# Recognition of a bacterial KTSC domain-containing protein by an antibody Fv

Target, a bacterial KTSC domain-containing protein: MIEWTDIGGSERIVAEAYDAEAETIYVRFPNGVEYWYAACPPHVWEAFTAQGQSRGKYIADHLNHKPRGRHGG

Starting Fv: VH: QVQLVQSGAEVKKPGASVKVSCKASGYTFTDYFMNWVRQAPGQGLEWMGDIDVENGRIQYDKKFQGRVTMTRDTSISTAYMELSRLRSDDTAVYYCARRDASDPEDGGMDVWGQGTTVTVSS VL: DIQMTQSPSFLSASVGDRVTITCRASQGVLKYLAWYQQKPEKAPKRLIYAISKLQSGVPSRFSGSGSGTEFTLTISSLQPEDFATYYCQQYVEDPKTFGQGTKLEIK

A model of the two together, with the target as the first chain:
């Protein structure tokens, strides 16, 4: 079960989630599209969600080159 | 019958642009990313980038950034790759290849187009 | 970028032989590794993904194994239609990269 956390203040995404067993980060964009990013161990999730971290910048710099696809079809 | 059919061979001069099309059939076009891969004569395979067919989001190899544009038209199930400022070492066969958008383990390219030969002669 | 290096670059074998092709990655690729077969003037065909999962329609004589940075493709009993060039590919991180290829020829 994926537990989503709503995000304020970020223009790039509106929600995020983490599946530690699958080591997969999930993001929801403002238009409702949901992406998964695989190969994300816990320290990557911790960096992504760190206080002061720009979600959009982190996605561009670190997540977009990982295995990625659409969640929910 | 899943199929990717590419546009025909092109001969170009240095400095020109080429746009290769890739028409999909036999599956739900928007369920897949489309990759573009090229192969110079006698050489191996070189990934150029991909596009999420549903929403148009792209990722390019930095080697081609600024010269490559990947687009799609979902109304006719067709993906496009345009390469500008061509030079002789862009001579290659260009392939489109799909990847399942939803399965992390199925991340390779399972169906490929027949290839489009682009020749750039000085 | 992750460099993929195959060995051998050329391999000569007879029908019925067991053939092993090795692929070495410059850093760990987890399970995100595929193998492709390419015949002259044809597009590549995926044989294996996720190290060892056989693509539907690919004969069971093909198998994949390995972990970390070392991976192998094995053909248990070589058939005439298996003479081709084989490529490994990592997809753990962009740019996706391929090995230089292993050309398998009839002896």
């Amino acid at each position: 079960m994926i537990e989503w956390t709503d995000i304020g203040g970020s223009e790039r995404i509106v929600a995020e989630a983490y599946d530690a067993e699958a080591e997969t980060i999930y993001v929801r964009f403002p238009n409702g599209v949901e992406y998964w990013y695989a190969a994300c161990p816990p320290h990557v999730w911790e960096a992504f969600t760190a206080q002061g971290q720009s979600r959009g910048k982190y996605i561009a710099d670190h997540l977009n080159h990982k295995p990625r696809g659409r969640h929910g079809g | 019958q899943v199929q990717l059919v590419q546009s025909g061979a092109e001969v170009k001069k240095p400095g020109a642009s080429v746009k290769v099309s890739c028409k999909a059939s036999g599956y739900t076009f928007t369920d897949y990313f489309m990759n573009w891969v090229r192969q110079a004569p006698g050489q191996g395979l070189e990934w150029m980038g991909d596009i999420d067919v549903e929403n148009g989001r792209i990722q390019y190899d930095k080697k081609f950034q600024g010269r490559v544009t990947m687009t799609r038209d979902t109304s006719i199930s067709t993906a496009y790759m345009e390469l500008s400022r061509l030079r002789s070492d862009d001579t290659a066969v260009y392939y489109c290849a799909r990847r399942d958008a939803s399965d992390p383990e199925d991340g390779g390219m399972d169906v490929w187009g027949q290839g489009t030969t682009v020749t750039v002669s000085s | 970028d992750i460099q993929m290096t195959q060995s051998p670059s050329f391999l000569s074998a007879s029908v019925g032989d067991r053939v092993t092709i090795t692929c070495r990655a410059s850093q760990g690729v987890l399970k995100y590794l595929a193998w492709y077969q390419q015949k002259p003037e044809k597009a590549p065909k995926r044989l294996i993904y996720a190290i060892s999962k056989l693509q539907s329609g690919v004969p069971s004589r093909f198998s994949g194994s390995g972990s970390g940075t070392e991976f192998t493709l094995t053909i248990s009993s070589l058939q005439p239609e298996d003479f081709a060039t084989y490529y490994c590919q990592q997809y753990v991180e962009d740019p996706k990269t391929f090995g230089q290829g292993t050309k398998l020829e009839i002896k």

The site on the target combines strand residues F29, V33, Y35, W36 and R68 to R70 with loop residues A38, A39 and N64 to P67. It thus presents aromatic and aliphatic surfaces alongside positively charged arginines.

Binder residues carry the prefix H: for the heavy chain or L: for the light chain, and unprefixed residues belong to the target. Numbering runs sequentially along each chain. Every structure and binding effect described here is computed rather than measured.

## 1. Y to M at position L:32

In CDR-L1, the ring of L:Y32 rests against target P67. Replacing it with methionine is expected to weaken binding relative to the starting design. The mutant cannot be placed reliably on the target, so its contacts are unknown. A flexible side chain may be a poor substitute for a flat ring against proline.

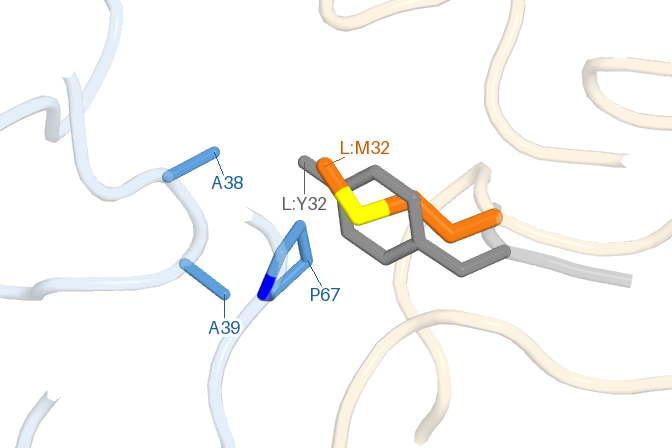
Y to M at position L:32, with the old side chain gray, the new one orange, and target A38, A39 and P67 blue. In every panel, a dashed line is a polar contact in that particular model; only those that persist from model to model count as bonds in the text.

## 2. N to V at position H:55

H:N55, in CDR-H2, only grazes target V33, Y35 and R70. With valine here, the interface is predicted to become stronger. H:V55 packs against V33, and a small nonpolar side chain probably suits that neighbour better than a polar amide does. The edit is carried forward.

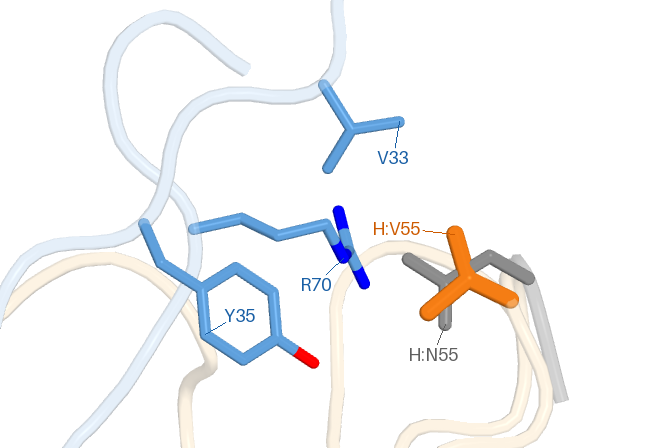
N to V at position H:55, with target V33, Y35 and R70.

## 3. D to W at position H:50

H:D50, in CDR-H2, forms a salt bridge with target R68. When tryptophan takes its place, predicted binding suffers greatly, and the edit is dropped. No dependable model of the complex emerges. Tryptophan removes the negative charge and adds considerable bulk, and either change could be responsible.

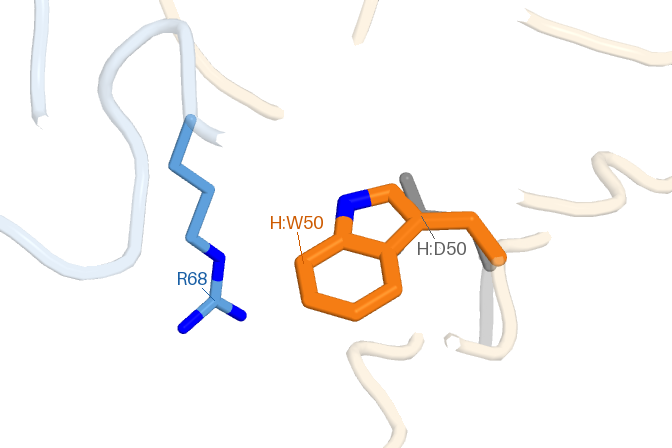
D to W at position H:50, with target R68.

## 4. Q to V at position H:59

H:Q59, in CDR-H2, hydrogen-bonds to the backbone of target N64 and lies against N64 and R68. With valine, computed affinity decreases relative to the best design so far. H:V59 still touches R68 but loses N64, probably because it is shorter and has no amide to offer the backbone. Glutamine stays.

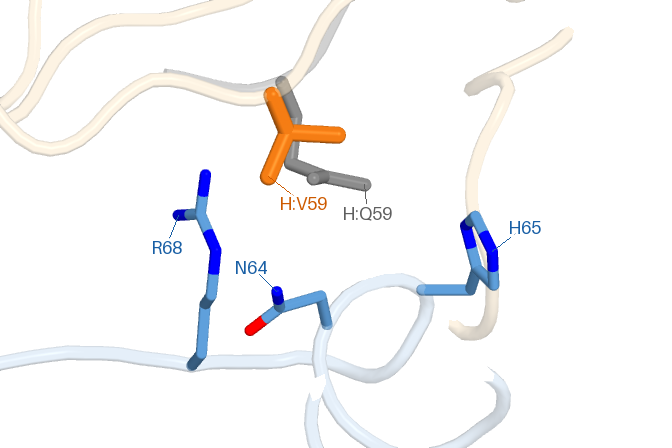
Q to V at position H:59, with target N64, H65 and R68.

## 5. A to D at position H:101

H:A101, in CDR-H3, uses its backbone to hydrogen-bond with target W36 and with the backbone of R70. The predicted effect of aspartate is weaker binding. H:D101 keeps the bond to W36 and touches G69, but the R70 bond disappears, as does the bond from the H:S102 backbone to W36. The larger, charged side chain may shift the loop out of alignment. Alanine stays.

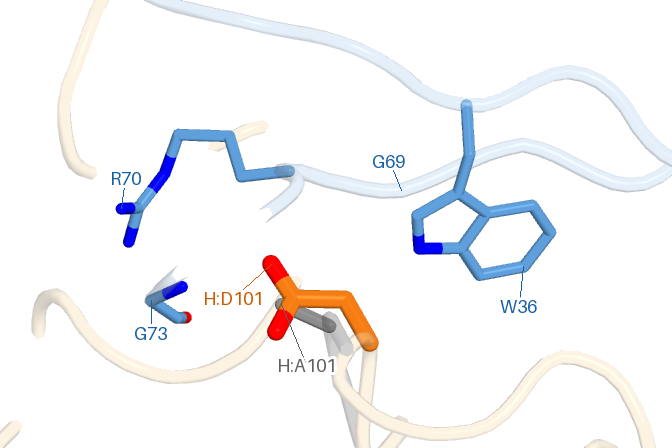
A to D at position H:101, with target W36, G69, R70 and G73.

## 6. R to F at position H:57

H:R57, in CDR-H2, lies against target F29 and Y35, near the like charge of R12. For phenylalanine, the prediction is that binding goes up. H:F57 packs against the same rings, although the H:A101 backbone loses its bond to W36. The gain plausibly comes from keeping the packing while removing repulsion from R12. The edit joins H:V55 in the best design so far.

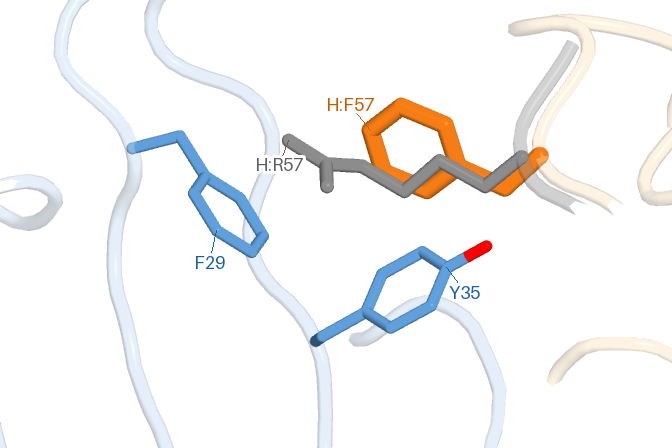
R to F at position H:57, with target F29 and Y35.

## 7. D to Q at position H:31 and D to H at position L:94

H:D31, in CDR-H1, just brushes target R70. L:D94, in CDR-L3, packs against target H65 and shares a backbone hydrogen bond with it. Together, the edits are expected to weaken binding greatly, and neither is kept.

Both new residues retain the old contacts, yet H:V55 loses V33 and H:Q59 loses its bond to N64. The binder may sit differently on the target, but the effect cannot be assigned to either edit alone.

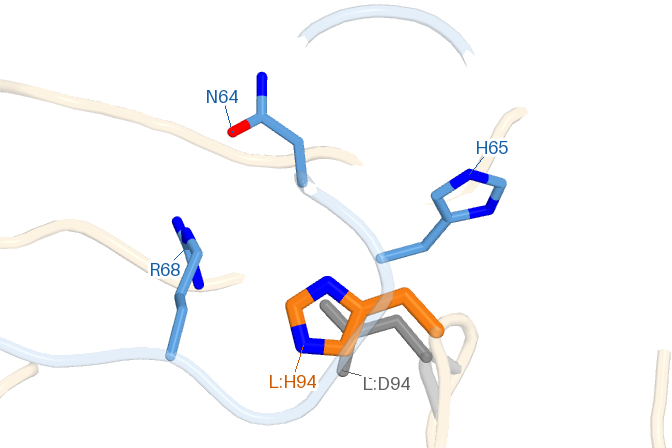
D to H at position L:94, with target N64, H65 and R68.

## 8. V to N at position H:55

H:V55 packs against target V33, and this mutant restores the original asparagine. Under this edit, the modelled interface becomes weaker. H:N55 again makes only glancing contact with V33, Y35 and R70. The result supports the value of nonpolar packing here, now with H:F57 present, and valine stays.

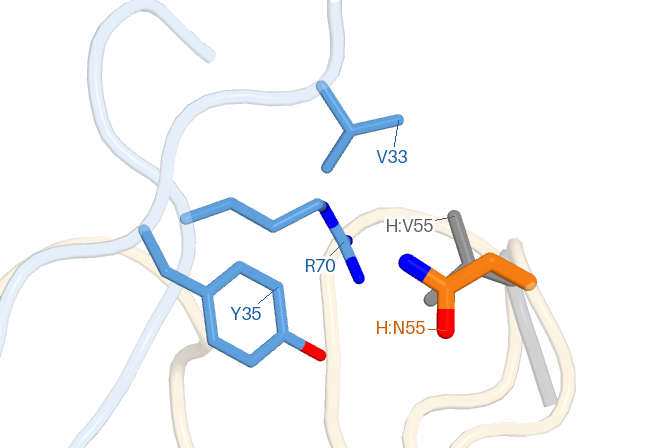
V to N at position H:55, with target V33, Y35 and R70.

## 9. D to E at position H:103 and D to N at position L:94

H:D103, in CDR-H3, scarcely reaches target W36, while L:D94 holds target H65 through packing and a backbone hydrogen bond. With both edits, predicted binding suffers severely, and both are dropped.

The local contacts persist, but H:V55 parts from V33 and H:Q59 no longer bonds to N64. H:R99 also loses its close approach to the like charge of R68. Both mutants that replace L:D94 fare badly, which hints that its charge matters, though neither isolates it.

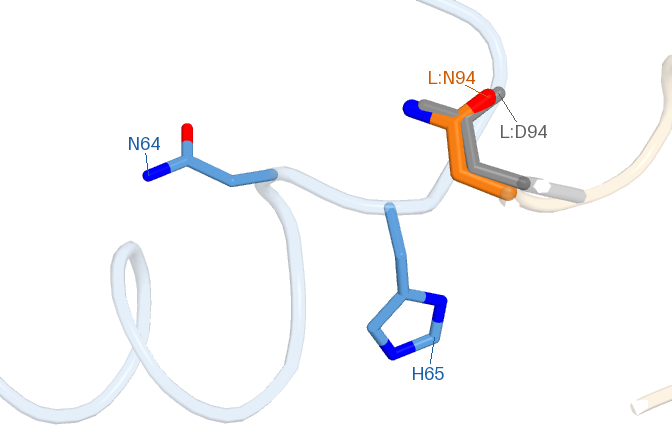
D to N at position L:94, with target N64 and H65.

## 10. F to D at position H:33

H:F33, in CDR-H1, lies against target G69. With aspartate, computed affinity decreases sharply relative to the best design so far, so phenylalanine stays.

H:D33 gains a salt bridge to R70, H:D52 packs against Y35, and the charge of H:R99 no longer sits close to that of R68. The backbone bond to W36 passes from H:S102 to H:A101. These mostly attractive changes do not explain the loss. Possibly the ring covers the flat surface at glycine in a way that a small, strongly hydrated carboxylate cannot.

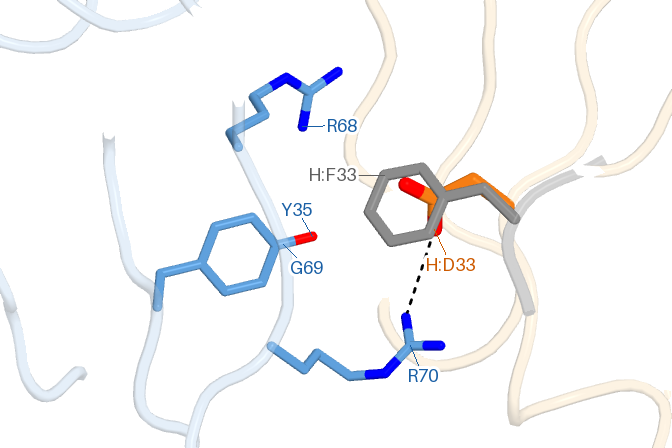
F to D at position H:33, with target Y35, R68, G69 and R70.

## 11. Y to D at position L:32

This mutant puts aspartate where L:Y32 meets target P67. The expected effect is that binding gets much weaker. The position of the binder is too uncertain to show contacts, but a short, charged side chain is probably ill suited to the nonpolar proline ring. Tyrosine stays.

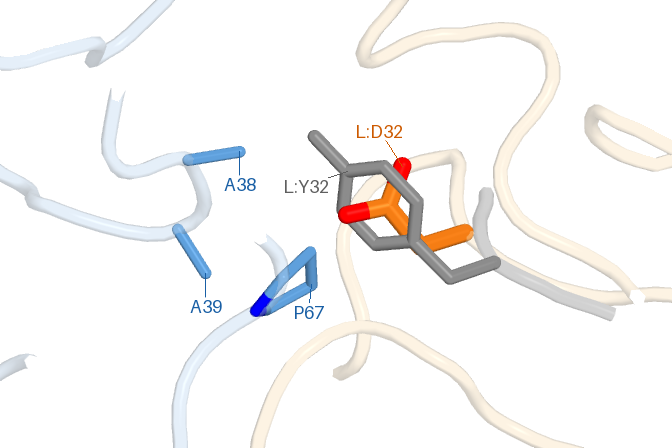
Y to D at position L:32, with target A38, A39 and P67.

## 12. Y to V at position L:32

Here the ring of L:Y32, which lies on target P67, gives way to a compact hydrophobic side chain. The computed verdict is that binding is far down, and the edit is dropped. L:V32 makes no lasting contact with the target, and nearby L:L30 loses A39. Taken with methionine and aspartate, this suggests that the position needs the reach and flat face of a ring, beyond mere hydrophobicity.

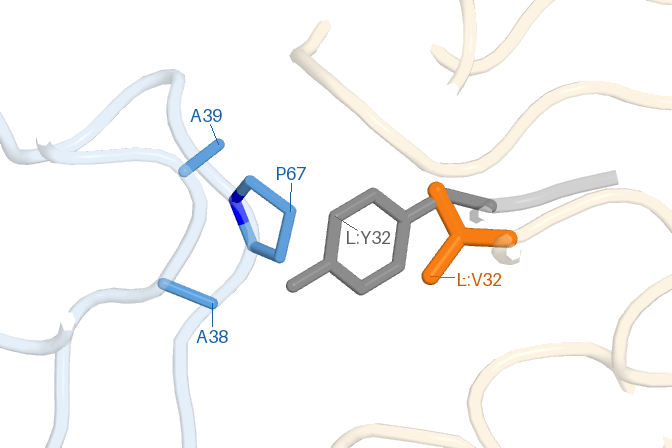
Y to V at position L:32, with target A38, A39 and P67.

## 13. D to P at position H:52

H:D52, in CDR-H2, hydrogen-bonds to target Y35 and meets R70 through packing and a salt bridge. Proline is expected to weaken binding greatly, so aspartate stays.

H:P52 merely packs against Y35. H:V55 gains contact with F29 and a backbone bond to Y35, while H:F57 trades Y35 for R12. H:E54 stops packing against R70, and L:L30 leaves A39. Proline probably both removes a polar anchor and reshapes the loop.

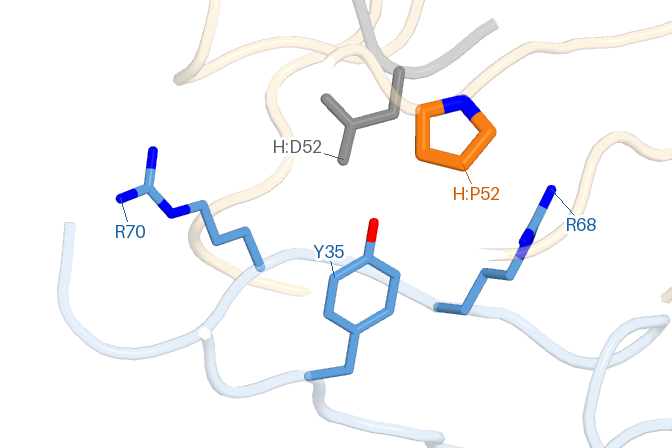
D to P at position H:52, with target Y35, R68 and R70.

## 14. S to N at position H:102

H:S102, in CDR-H3, hydrogen-bonds through its backbone to target W36. With asparagine, the predicted interface becomes neither clearly stronger nor weaker. H:N102 lacks that bond and lightly touches W36, R70, G72 and G73. The bond may contribute little, or the new contacts may offset its loss. Serine is retained.

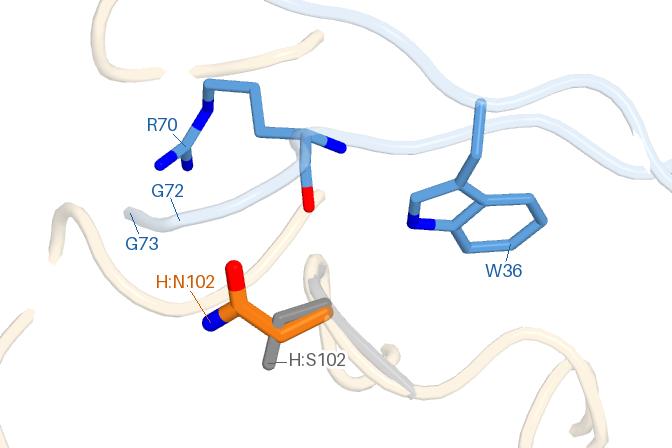
S to N at position H:102, with target W36, R70, G72 and G73.

## 15. L to F at position L:33 and E to D at position L:93

L:L33, in CDR-L1, has no persistent contact with the target, and L:E93, in CDR-L3, only skims target H65 in the best design so far. With both edits, predicted binding improves, and both are carried forward.

L:D93 hydrogen-bonds to H65, while L:F33 still makes no regular contact. The shorter acid may place its carboxylate better for the histidine, but an indirect contribution from phenylalanine cannot be excluded.

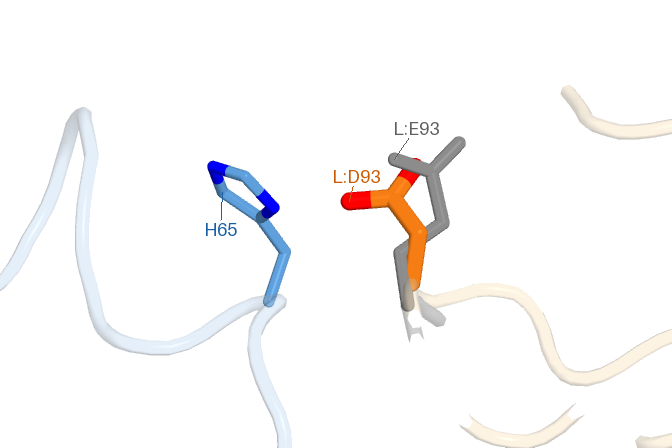
E to D at position L:93, with target H65.

## 16. S to N at position H:102, with L:F33 and L:D93 present

In this background, the H:S102 backbone still bonds to target W36. Following the edit to asparagine, computed affinity is roughly maintained. This time H:N102 keeps the bond. Since the outcome is similar with or without it, the bond seems not to be decisive. Serine stays.

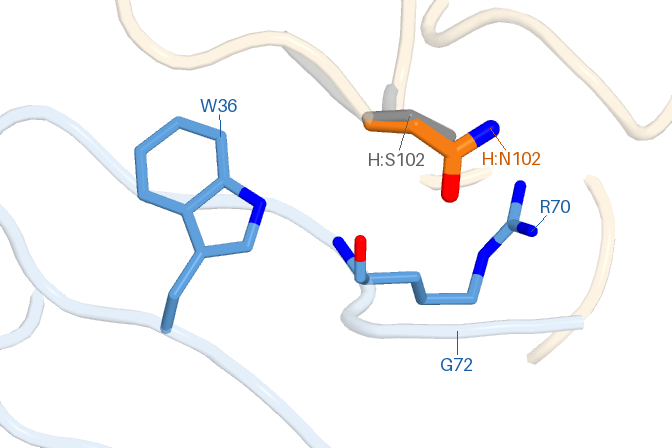
S to N at position H:102, with target W36, R70 and G72.

## The resulting design

The best design overall combines N to V at position H:55, R to F at position H:57, L to F at position L:33 and E to D at position L:93. It is predicted to bind far better than the starting Fv, and its interface is modelled with confidence.

Final Fv: VH: QVQLVQSGAEVKKPGASVKVSCKASGYTFTDYFMNWVRQAPGQGLEWMGDIDVEVGFIQYDKKFQGRVTMTRDTSISTAYMELSRLRSDDTAVYYCARRDASDPEDGGMDVWGQGTTVTVSS VL: DIQMTQSPSFLSASVGDRVTITCRASQGVLKYFAWYQQKPEKAPKRLIYAISKLQSGVPSRFSGSGSGTEFTLTISSLQPEDFATYYCQQYVDDPKTFGQGTKLEIK

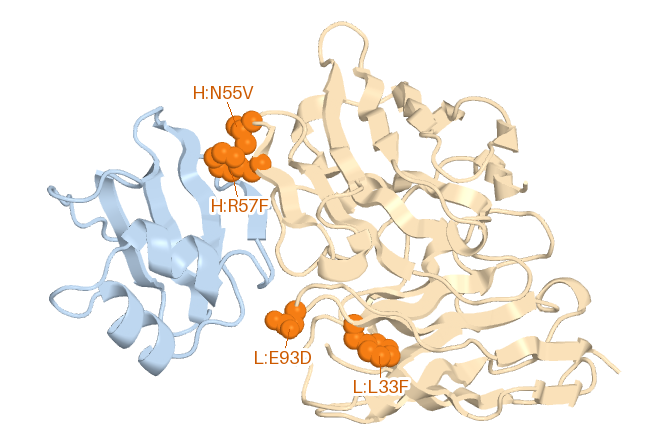
The whole final complex, with the target pale blue, the binder pale orange and the side chains that differ from the start as orange spheres.

## What this target wants from a binder

The predictions favor acids facing the target's arginines: H:D50 at R68, and H:D52 at R70 and neighbouring Y35. H:E54 also pairs with R70, though it is untested. Beside these, they favor nonpolar packing, with valine at H:55 against V33 and phenylalanine at H:57 against F29 and Y35. Aromatic rings are also preferred at H:33, against G69, and at L:32, against P67.

The favored hydrogen bonds appear to depend on side-chain size. Glutamine at H:59 reaches the N64 backbone, and a small alanine at H:101 allows backbone pairing with R70. Aspartates at L:93 and L:94 seem to suit target H65, although that evidence comes only from paired edits. Position H:102 accepts serine or asparagine.

The predictions disfavor replacing the central acids with tryptophan or proline, giving up the contacting rings, returning a polar amide to H:55, or placing a positive charge near R12. They also caution against adding acids simply because arginines are near: aspartate at H:33 or H:101 lowers predicted affinity, at H:33 even though a new salt bridge forms.